User: What chemical problem does a binder face on FabZ, the 3-hydroxyacyl-[acyl-carrier-protein] dehydratase of Pseudomonadota? The starting design is an 82-residue minibinder.

Target: MLIDVNQIKEVLPHRYPFLLIDRIISITENKKLVAIKNVTVNEPCFQGHFPGYPVMPGVLMIESMAQACALLGFEILKSRNEEKGASYLLTGVDGARFRRQVVPGDQLHLEVEYTKDRRGIWKFDCRATVDGELAVKAEITCAETDIEL

Starting binder: GKSDEEEILEMLEAFSDAMLKGEIEKGIKILKLIYEKFPEKHVLFYLSKDGYLFVWSPDPELFRKLEKEAEKIYEKYKKENQ

Predicted complex (target, then binder):
């Protein structure tokens, strides 16, 4: 199932240049979501990271996974009939492991899996791959918020 | 007066202090203020449970300053928890 950027914008408040998700590929039983981000040479991050040597900052790899987590969180709340215009805010990252550089021309497959939530704090197991190779994995913590970002 | 960069660096320290004290709602409010006041800076702050701050901005000079400040905050956190 493909969900395009226009539909994603109806869910996520993020806009240029901070919206990083290009498309949702699949959502499996309100537990796992796979999204993609295309990494291109004209992205703002490459202006300073690094002149003459474009490499996607690890923090933006994490942020792209967090935006995918937010999309999954919305889908789970919807399935529970608890959808209240909530947003998700990245609040924590743990166990981050970066296994390869990500460069212009790469396509990130952002694979995020719900693990638990309590009192508006959500945890996800996340990984991003390029051509099947692991680029990064981490545990991501998001907090529900009622303010649009 | 304070520049936008100075204000953002102060907000980074306030964010980390709130989050490390377990004042989660206060930390979230600080993030909201950054996004509302400096939307074109797109400053990211988030914290690992080990006290390490992940920071970013599309402004290369601000990014470098955020990284330096995050390192200082991390070292201070380690000392206070030793």

Expert: The site spans strands, helices and loops, and it mixes hydrophobic side chains with charged groups and polar backbone. A binder has to fit that uneven surface while compensating any polar group it strips of water. All the structures and outcomes here come from computed models and an assessment of their interfaces, not from measurement. Each variant is compared with the template, meaning the best design so far.

User: Binder L47 is in the first strand, and its contacts are unknown because the starting design cannot be placed reliably on the target. L47I: keep or toss, binding-wise?

Expert: Keep; predicted binding improves, and this variant becomes the template. I47 forms backbone-to-backbone hydrogen bonds with target T91 and V93, pairing a binder strand with a target strand. Isoleucine branches at its beta carbon and favors extended conformations, so it may help hold the backbone in shape for that pairing.

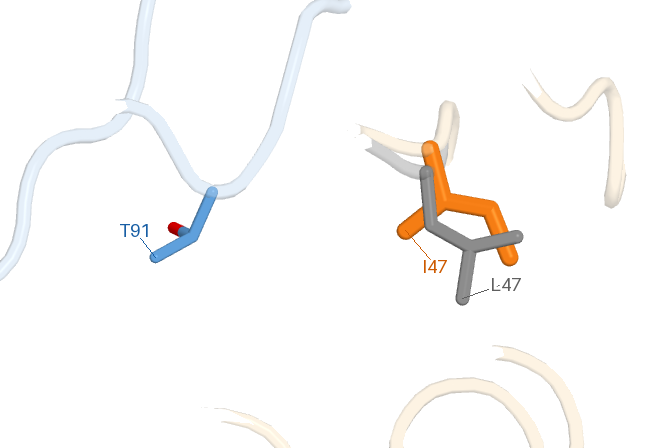
L47I beside target T91, with the old side chain in gray, the new one in orange and the target's residues in blue. Dashes in these pictures mark polar contacts in a single prediction; the text follows the consensus of the predictions, so the two can differ.

User: Next along the binder strand, S48 only grazes target V93 and D94. Tag the S48Y variant as better, worse or a tie.

Expert: Worse, by a large predicted margin, so S48 stays. The binder no longer has a dependable placement, leaving no new contacts to interpret. A tyrosine ring may be too bulky this close to the paired strands.

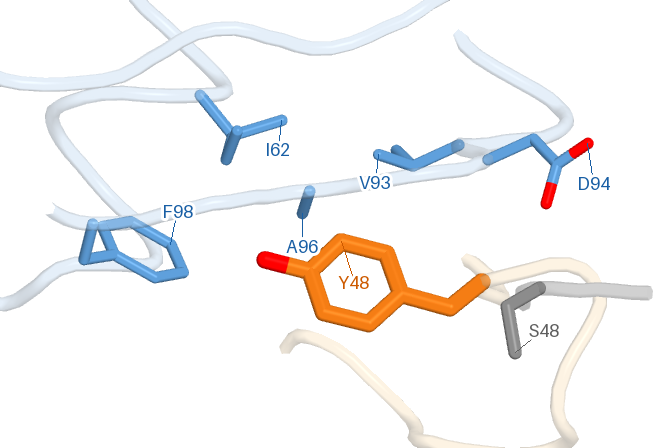
S48Y with target I62, V93, D94, A96 and F98.

User: Binder E36, in the second helix, rests against target I147. Y46, in the first strand, sits among target V59, I62, L90, T91 and V93 and hydrogen-bonds to the V59 backbone. Is the interaction likely to be reinforced by E36K+Y46F?

Expert: Yes, likely reinforced, and both replacements enter the template. K36 makes no consistent target contact, while F46 keeps the same neighbors without the hydrogen bond. This largely hydrophobic pocket may prefer a ring with no hydroxyl to bury, and lysine may suit the target's acidic C-terminal stretch. Their contributions cannot be separated.

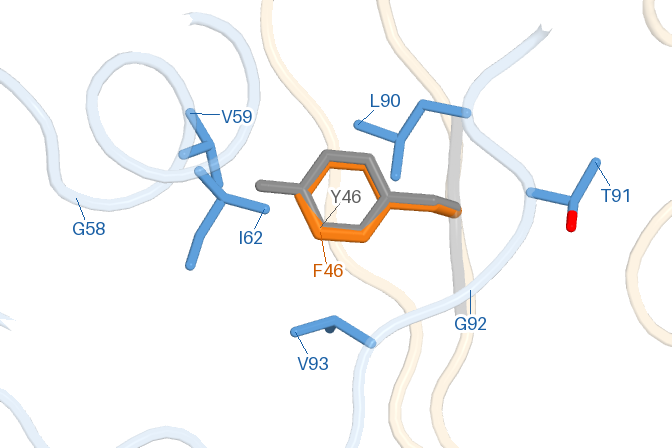
Y46F among target V59, I62, L90, T91 and V93.

User: Binder Y35, in the second helix, leans on target L89, and F46 occupies that pocket. Does Y35L+F46Y bind less or more avidly than the template?

Expert: Far less avidly, according to the prediction, so neither is kept. L35 touches target L149 instead of L89, and Y46 regains the hydrogen bond to the V59 backbone. The cost could come from losing the ring against L89, burying the hydroxyl again, or both. An added hydrogen bond does not guarantee a better interface.

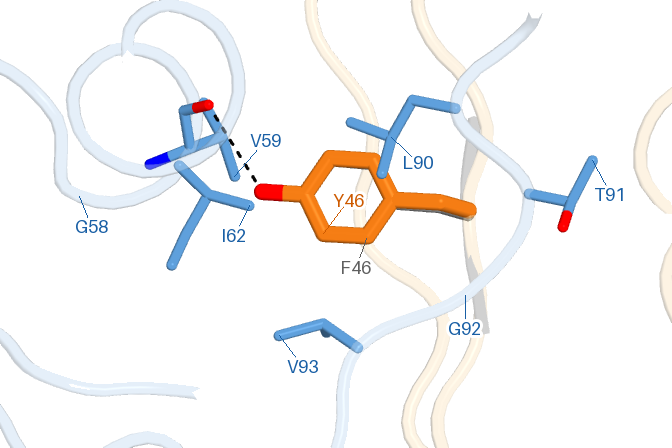
F46Y among target V59, I62, L90, T91 and V93.

User: Binder K32, also in the second helix, hydrogen-bonds to target T145, lies against T145 and I147, and forms a salt bridge with D146. K32R: keep or toss?

Expert: Either. Predicted binding is about the same, and the template retains K32. Arginine preserves the hydrogen bond, the salt bridge and the I147 contact, so the two long cations appear to do much the same job.

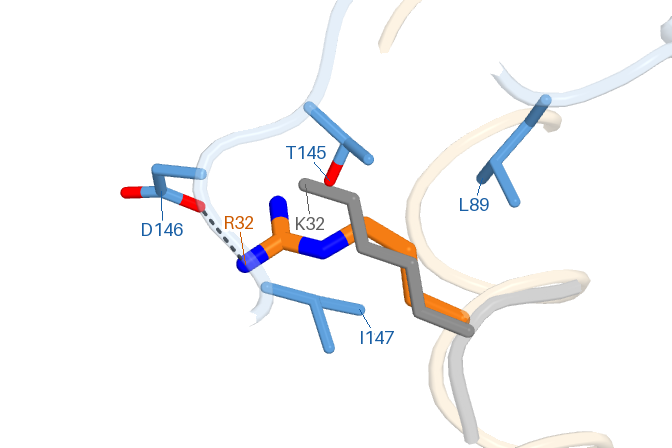
K32R near target L89, T145, D146 and I147.

User: Binder I47 pairs through its backbone with target T91 and V93. Is I47V better, worse or a tie?

Expert: Worse in the prediction, so I47 stays. Valine makes the same backbone hydrogen bonds, and the contacts do not explain the drop. Beta branching alone cannot be the answer, since valine has it too. Isoleucine's advantage over both leucine and valine may come from its shape and bulk together.

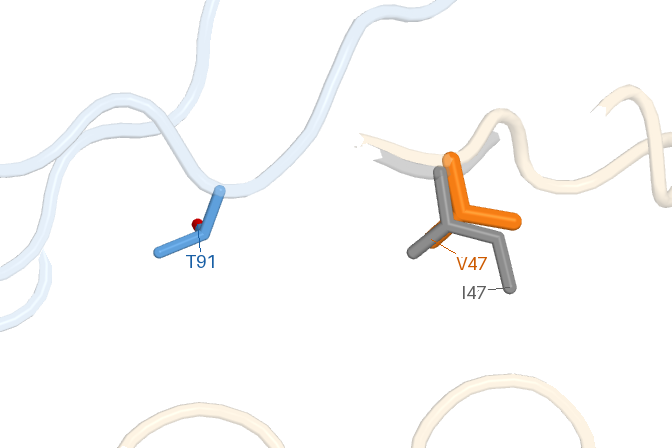
I47V beside target T91.

User: In the binder's first strand, L44 touches target E63, and F46 sits in the pocket around target V59 and V93. Is L44V+F46Y likely to reinforce the interaction?

Expert: No, likely undermined, and severely, so the template stands. The model gives no trustworthy binding arrangement from which to read contacts. Shortening residue 44 and restoring the hydroxyl at 46 might each disturb how the strand sits, but neither can be blamed alone.

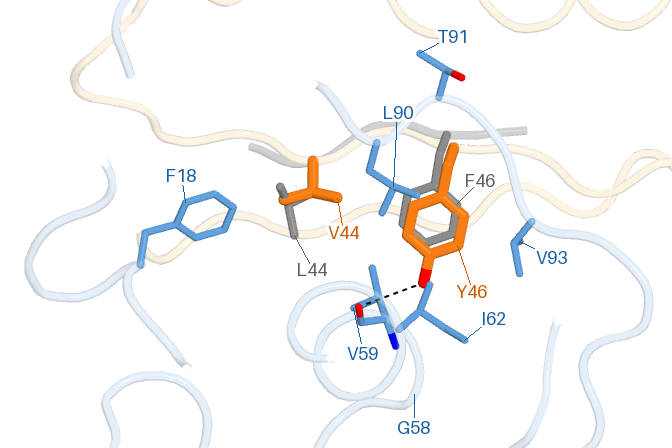
L44V+F46Y with target F18, V59, I62, L90, T91 and V93.

User: Binder H42, in a loop, brushes target P17 and F18. Would H42R bind less or more avidly than the template?

Expert: About equally avidly, as modelled, and H42 remains. R42 settles against target F18, but a closer contact here seems to add little, perhaps because the position is peripheral.

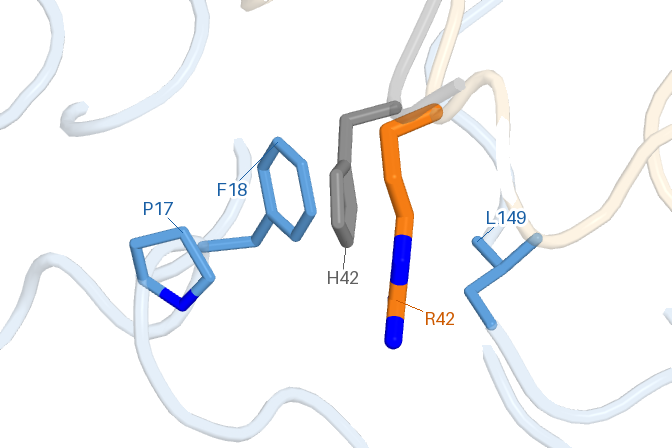
H42R near target P17, F18 and L149.

User: Binder I28, in the second helix, presses on target A143. For binding, is I28V one to keep or toss?

Expert: Keep; computed binding improves, and V28 joins the template. It makes only glancing contact with target L89, T91, A143 and T145. Lighter contact does not obviously explain a gain, though a smaller side chain might let the helix settle more comfortably against the target's sheet.

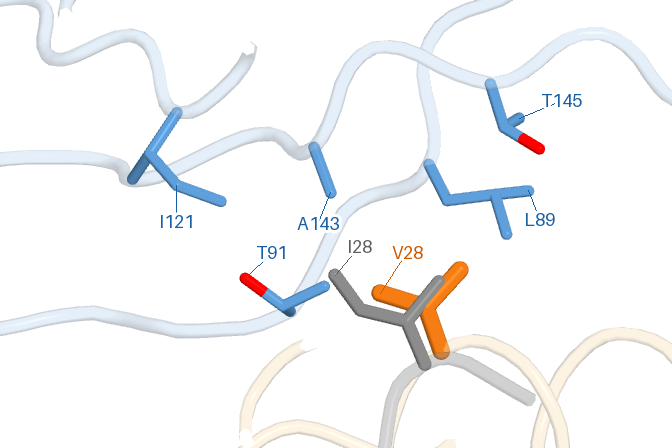
I28V with target L89, T91, I121, A143 and T145.

User: Binder L44 still lies against target E63. Which tag fits L44Q: better, worse or tie?

Expert: Worse, with a large predicted loss, so L44 stays. Q44 touches target F18 instead of E63. Elsewhere, binder V28 gains contact with target A143, and binder K32 loses contact with target L89. Although E63 is charged, the surroundings are largely hydrophobic, and an amide probably pays for shedding water without finding a hydrogen-bond partner.

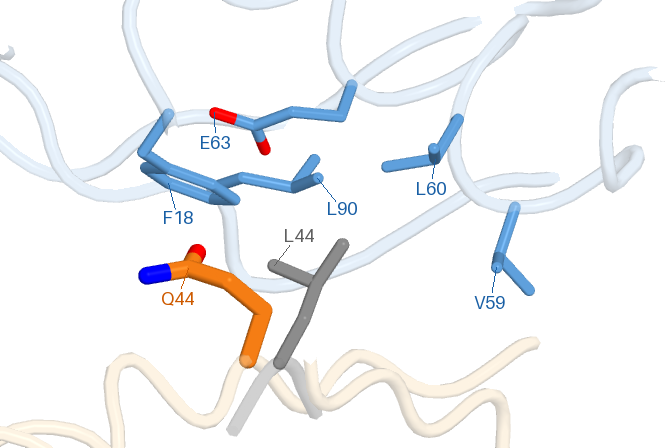
L44Q among target F18, V59, L60, E63 and L90.

User: Binder K32 now touches target L89 and I147, alongside its T145 hydrogen bond and D146 salt bridge. Binder P58, in a loop, rests on target F18. Is K32A+P58L likely to strengthen the interaction?

Expert: Yes, it is predicted to, and both replacements are carried forward. A32 keeps only the I147 contact, while L58 reaches target P44 and C45. Binder K29, H42 and L44 also gain contacts with target I147, P17 and F18, respectively. Broader nonpolar packing may outweigh the lost polar interactions, though neither replacement can take the credit alone.

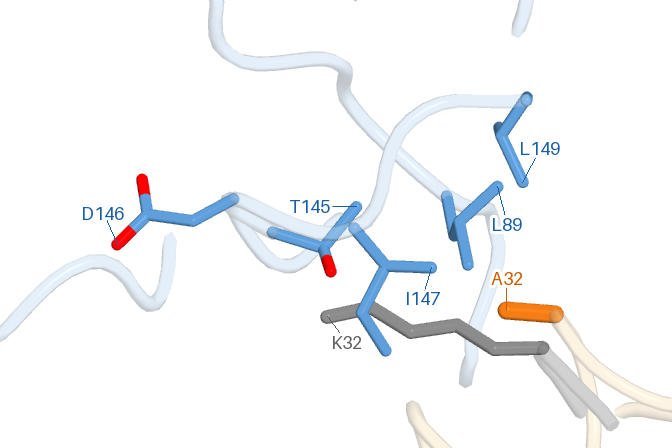
K32A near target L89, T145, D146, I147 and L149.

User: In this template, binder K36 hydrogen-bonds to the backbone of target E148. Does K36R bind less or more avidly?

Expert: About equally avidly in the prediction, so K36 remains. R36 makes the same hydrogen bond, suggesting that either side chain has the reach and the donor group for it.

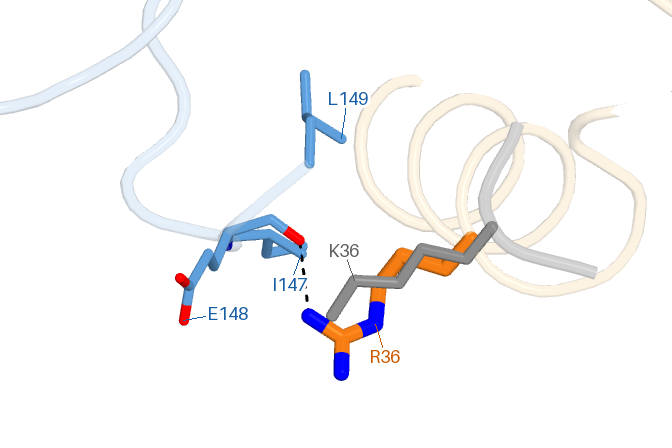
K36R beside target I147, E148 and L149.

User: Binder L31, in the second helix, contacts target T91, while F63, in the third helix, skims target H49. L31H+F63T: keep or toss?

Expert: Toss; predicted binding worsens. H31 hydrogen-bonds to the backbone of target L90, and T63 has no lasting target contact. Binder V28 gains contact with target A143, but binder W56 loses target H49. Histidine may be a poor substitute for leucine's nonpolar packing, or F63 may help position W56. This variant cannot distinguish those explanations.

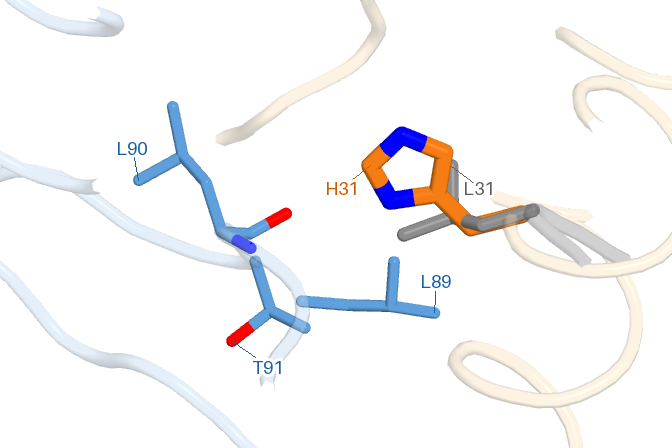
L31H beside target L89, L90 and T91.

User: Binder F46 is surrounded by target V59, I62, L90, T91 and V93. Tag F46E as better, worse or a tie.

Expert: Far worse, as computed, and F46 stays. E46 packs against only L90 and V93 and brings its negative charge close to target E63. Binder F54 also loses contact with target V59. The likely costs are an underfilled pocket, a partly buried carboxylate and repulsion between like charges.

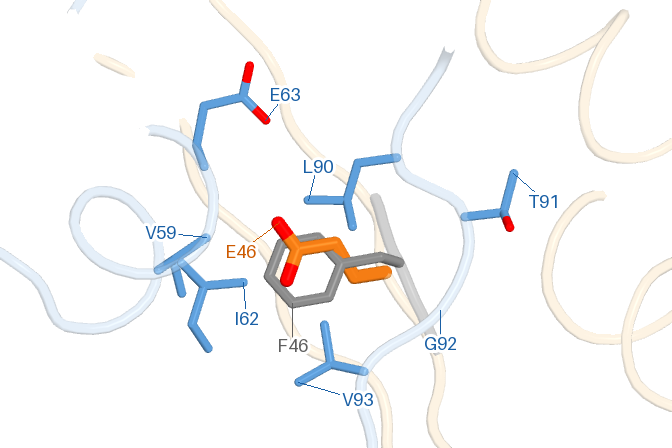
F46E among target V59, I62, E63, L90, T91 and V93.

User: Binder F46 has those same neighbors, and L58 lies against target P44 and C45. Is the interaction likely to be reinforced by F46N+L58P?

Expert: No, it is expected to be greatly undermined, and the template is unchanged. N46 touches L90, T91 and V93 but misses V59 and I62, and P58 finds no stable contact. Binder F54 and W56 lose target V59 and H49, respectively, although V28 gains target A143. Both replacements remove hydrophobic surface, which plausibly loosens the neighboring aromatics, but their shares of the loss are unknown.

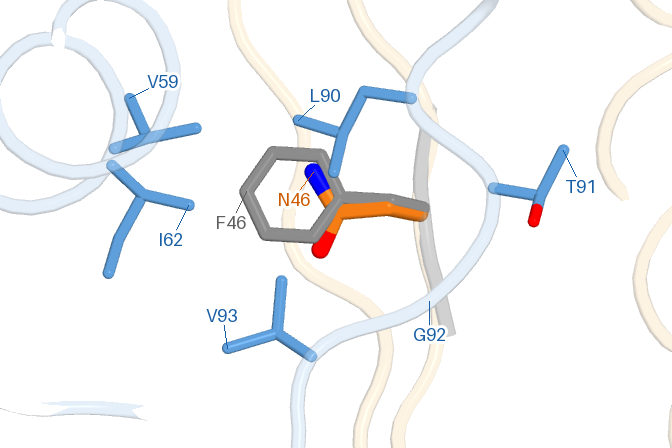
F46N among target V59, I62, L90, T91 and V93.

User: Binder K49, in a loop, lies against target D94 and makes a backbone hydrogen bond to it. It also forms a salt bridge with target E139 and sits near the like-charged K123. Does K49R bind less or more avidly than the template?

Expert: About equally avidly, as modelled, so K49 remains. R49 keeps those interactions and adds a salt bridge with D94. That bridge may be worth little in competition with water, and the positive charge of K123 is still close by.

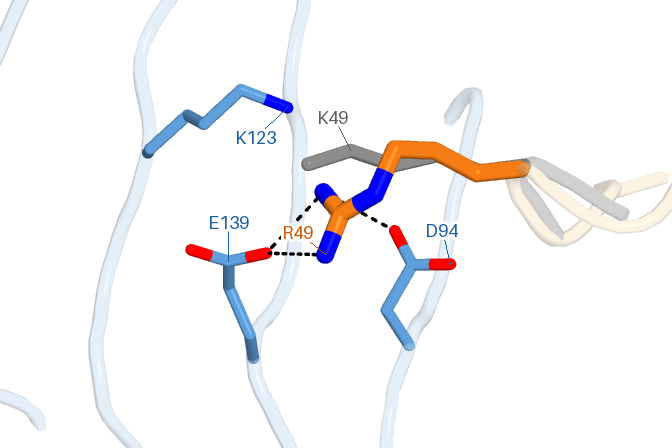
K49R near target D94, K123 and E139.

User: Binder H42 now rests against both target P17 and F18. H42N: keep or toss, binding-wise?

Expert: Either. Predicted binding is essentially unaffected, and the template retains H42. N42 keeps the F18 contact but not P17. Together with the arginine result, this suggests a position tolerant of different sizes and charges.

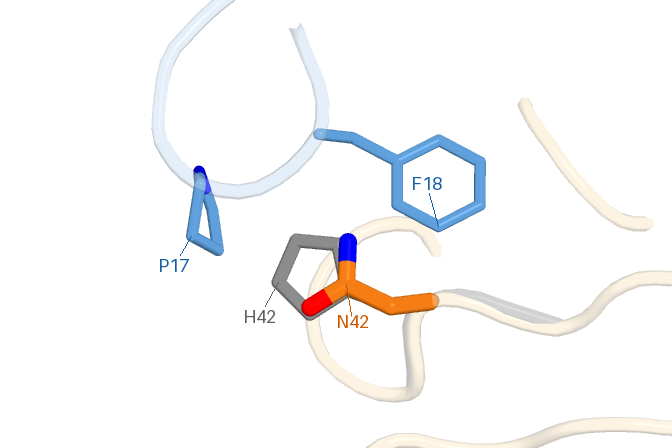
H42N beside target P17 and F18.

User: Which design comes out best overall?

Expert: The template carrying I28V+K32A+E36K+Y46F+L47I+P58L. It is predicted to bind far better than the starting design, and its interface is modelled with confidence.

Final binder: GKSDEEEILEMLEAFSDAMLKGEIEKGVKILALIYKKFPEKHVLFFISKDGYLFVWSLDPELFRKLEKEAEKIYEKYKKENQ

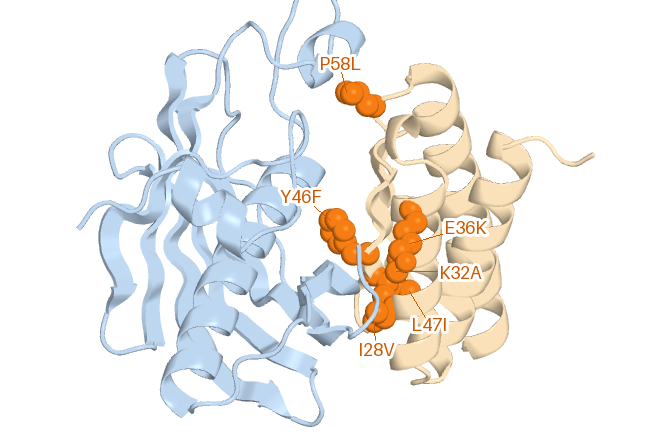
The whole final complex, with the target in pale blue, the binder in pale orange and the side chains that differ from the start as orange spheres.

User: What does this target want from a binder?

Expert: The predictions favor a binder strand that pairs with target T91 and V93, with isoleucine at 47 in preference to leucine or valine. On that strand, they favor phenylalanine at 46 for the pocket of target V59, I62, L90, T91 and V93, leucine at 44 against target F18 and E63, and a small residue such as serine at 48.

Around this core, the favored design spreads nonpolar contact. Binder F54 covers target V59 and V93, W56 meets C45, H49, P57, V59 and L60, and L58 reaches P44 and C45. The second helix sets L31 on target T91 and Y35 on L89, with the compact V28 and A32 against T145 and I147. Of these surrounding choices, only V28 is supported by a single replacement. Binder positions 36 and 49 accept lysine or arginine, and 42 accepts histidine, arginine or asparagine.

The predictions argue against a bulky ring at 48, a polar amide at 44 and a negative charge at 46. Tyrosine and asparagine at 46 also look unfavorable, though that evidence comes only from paired replacements. Above all, they disfavor giving up well-fitted hydrophobic packing along the central strand.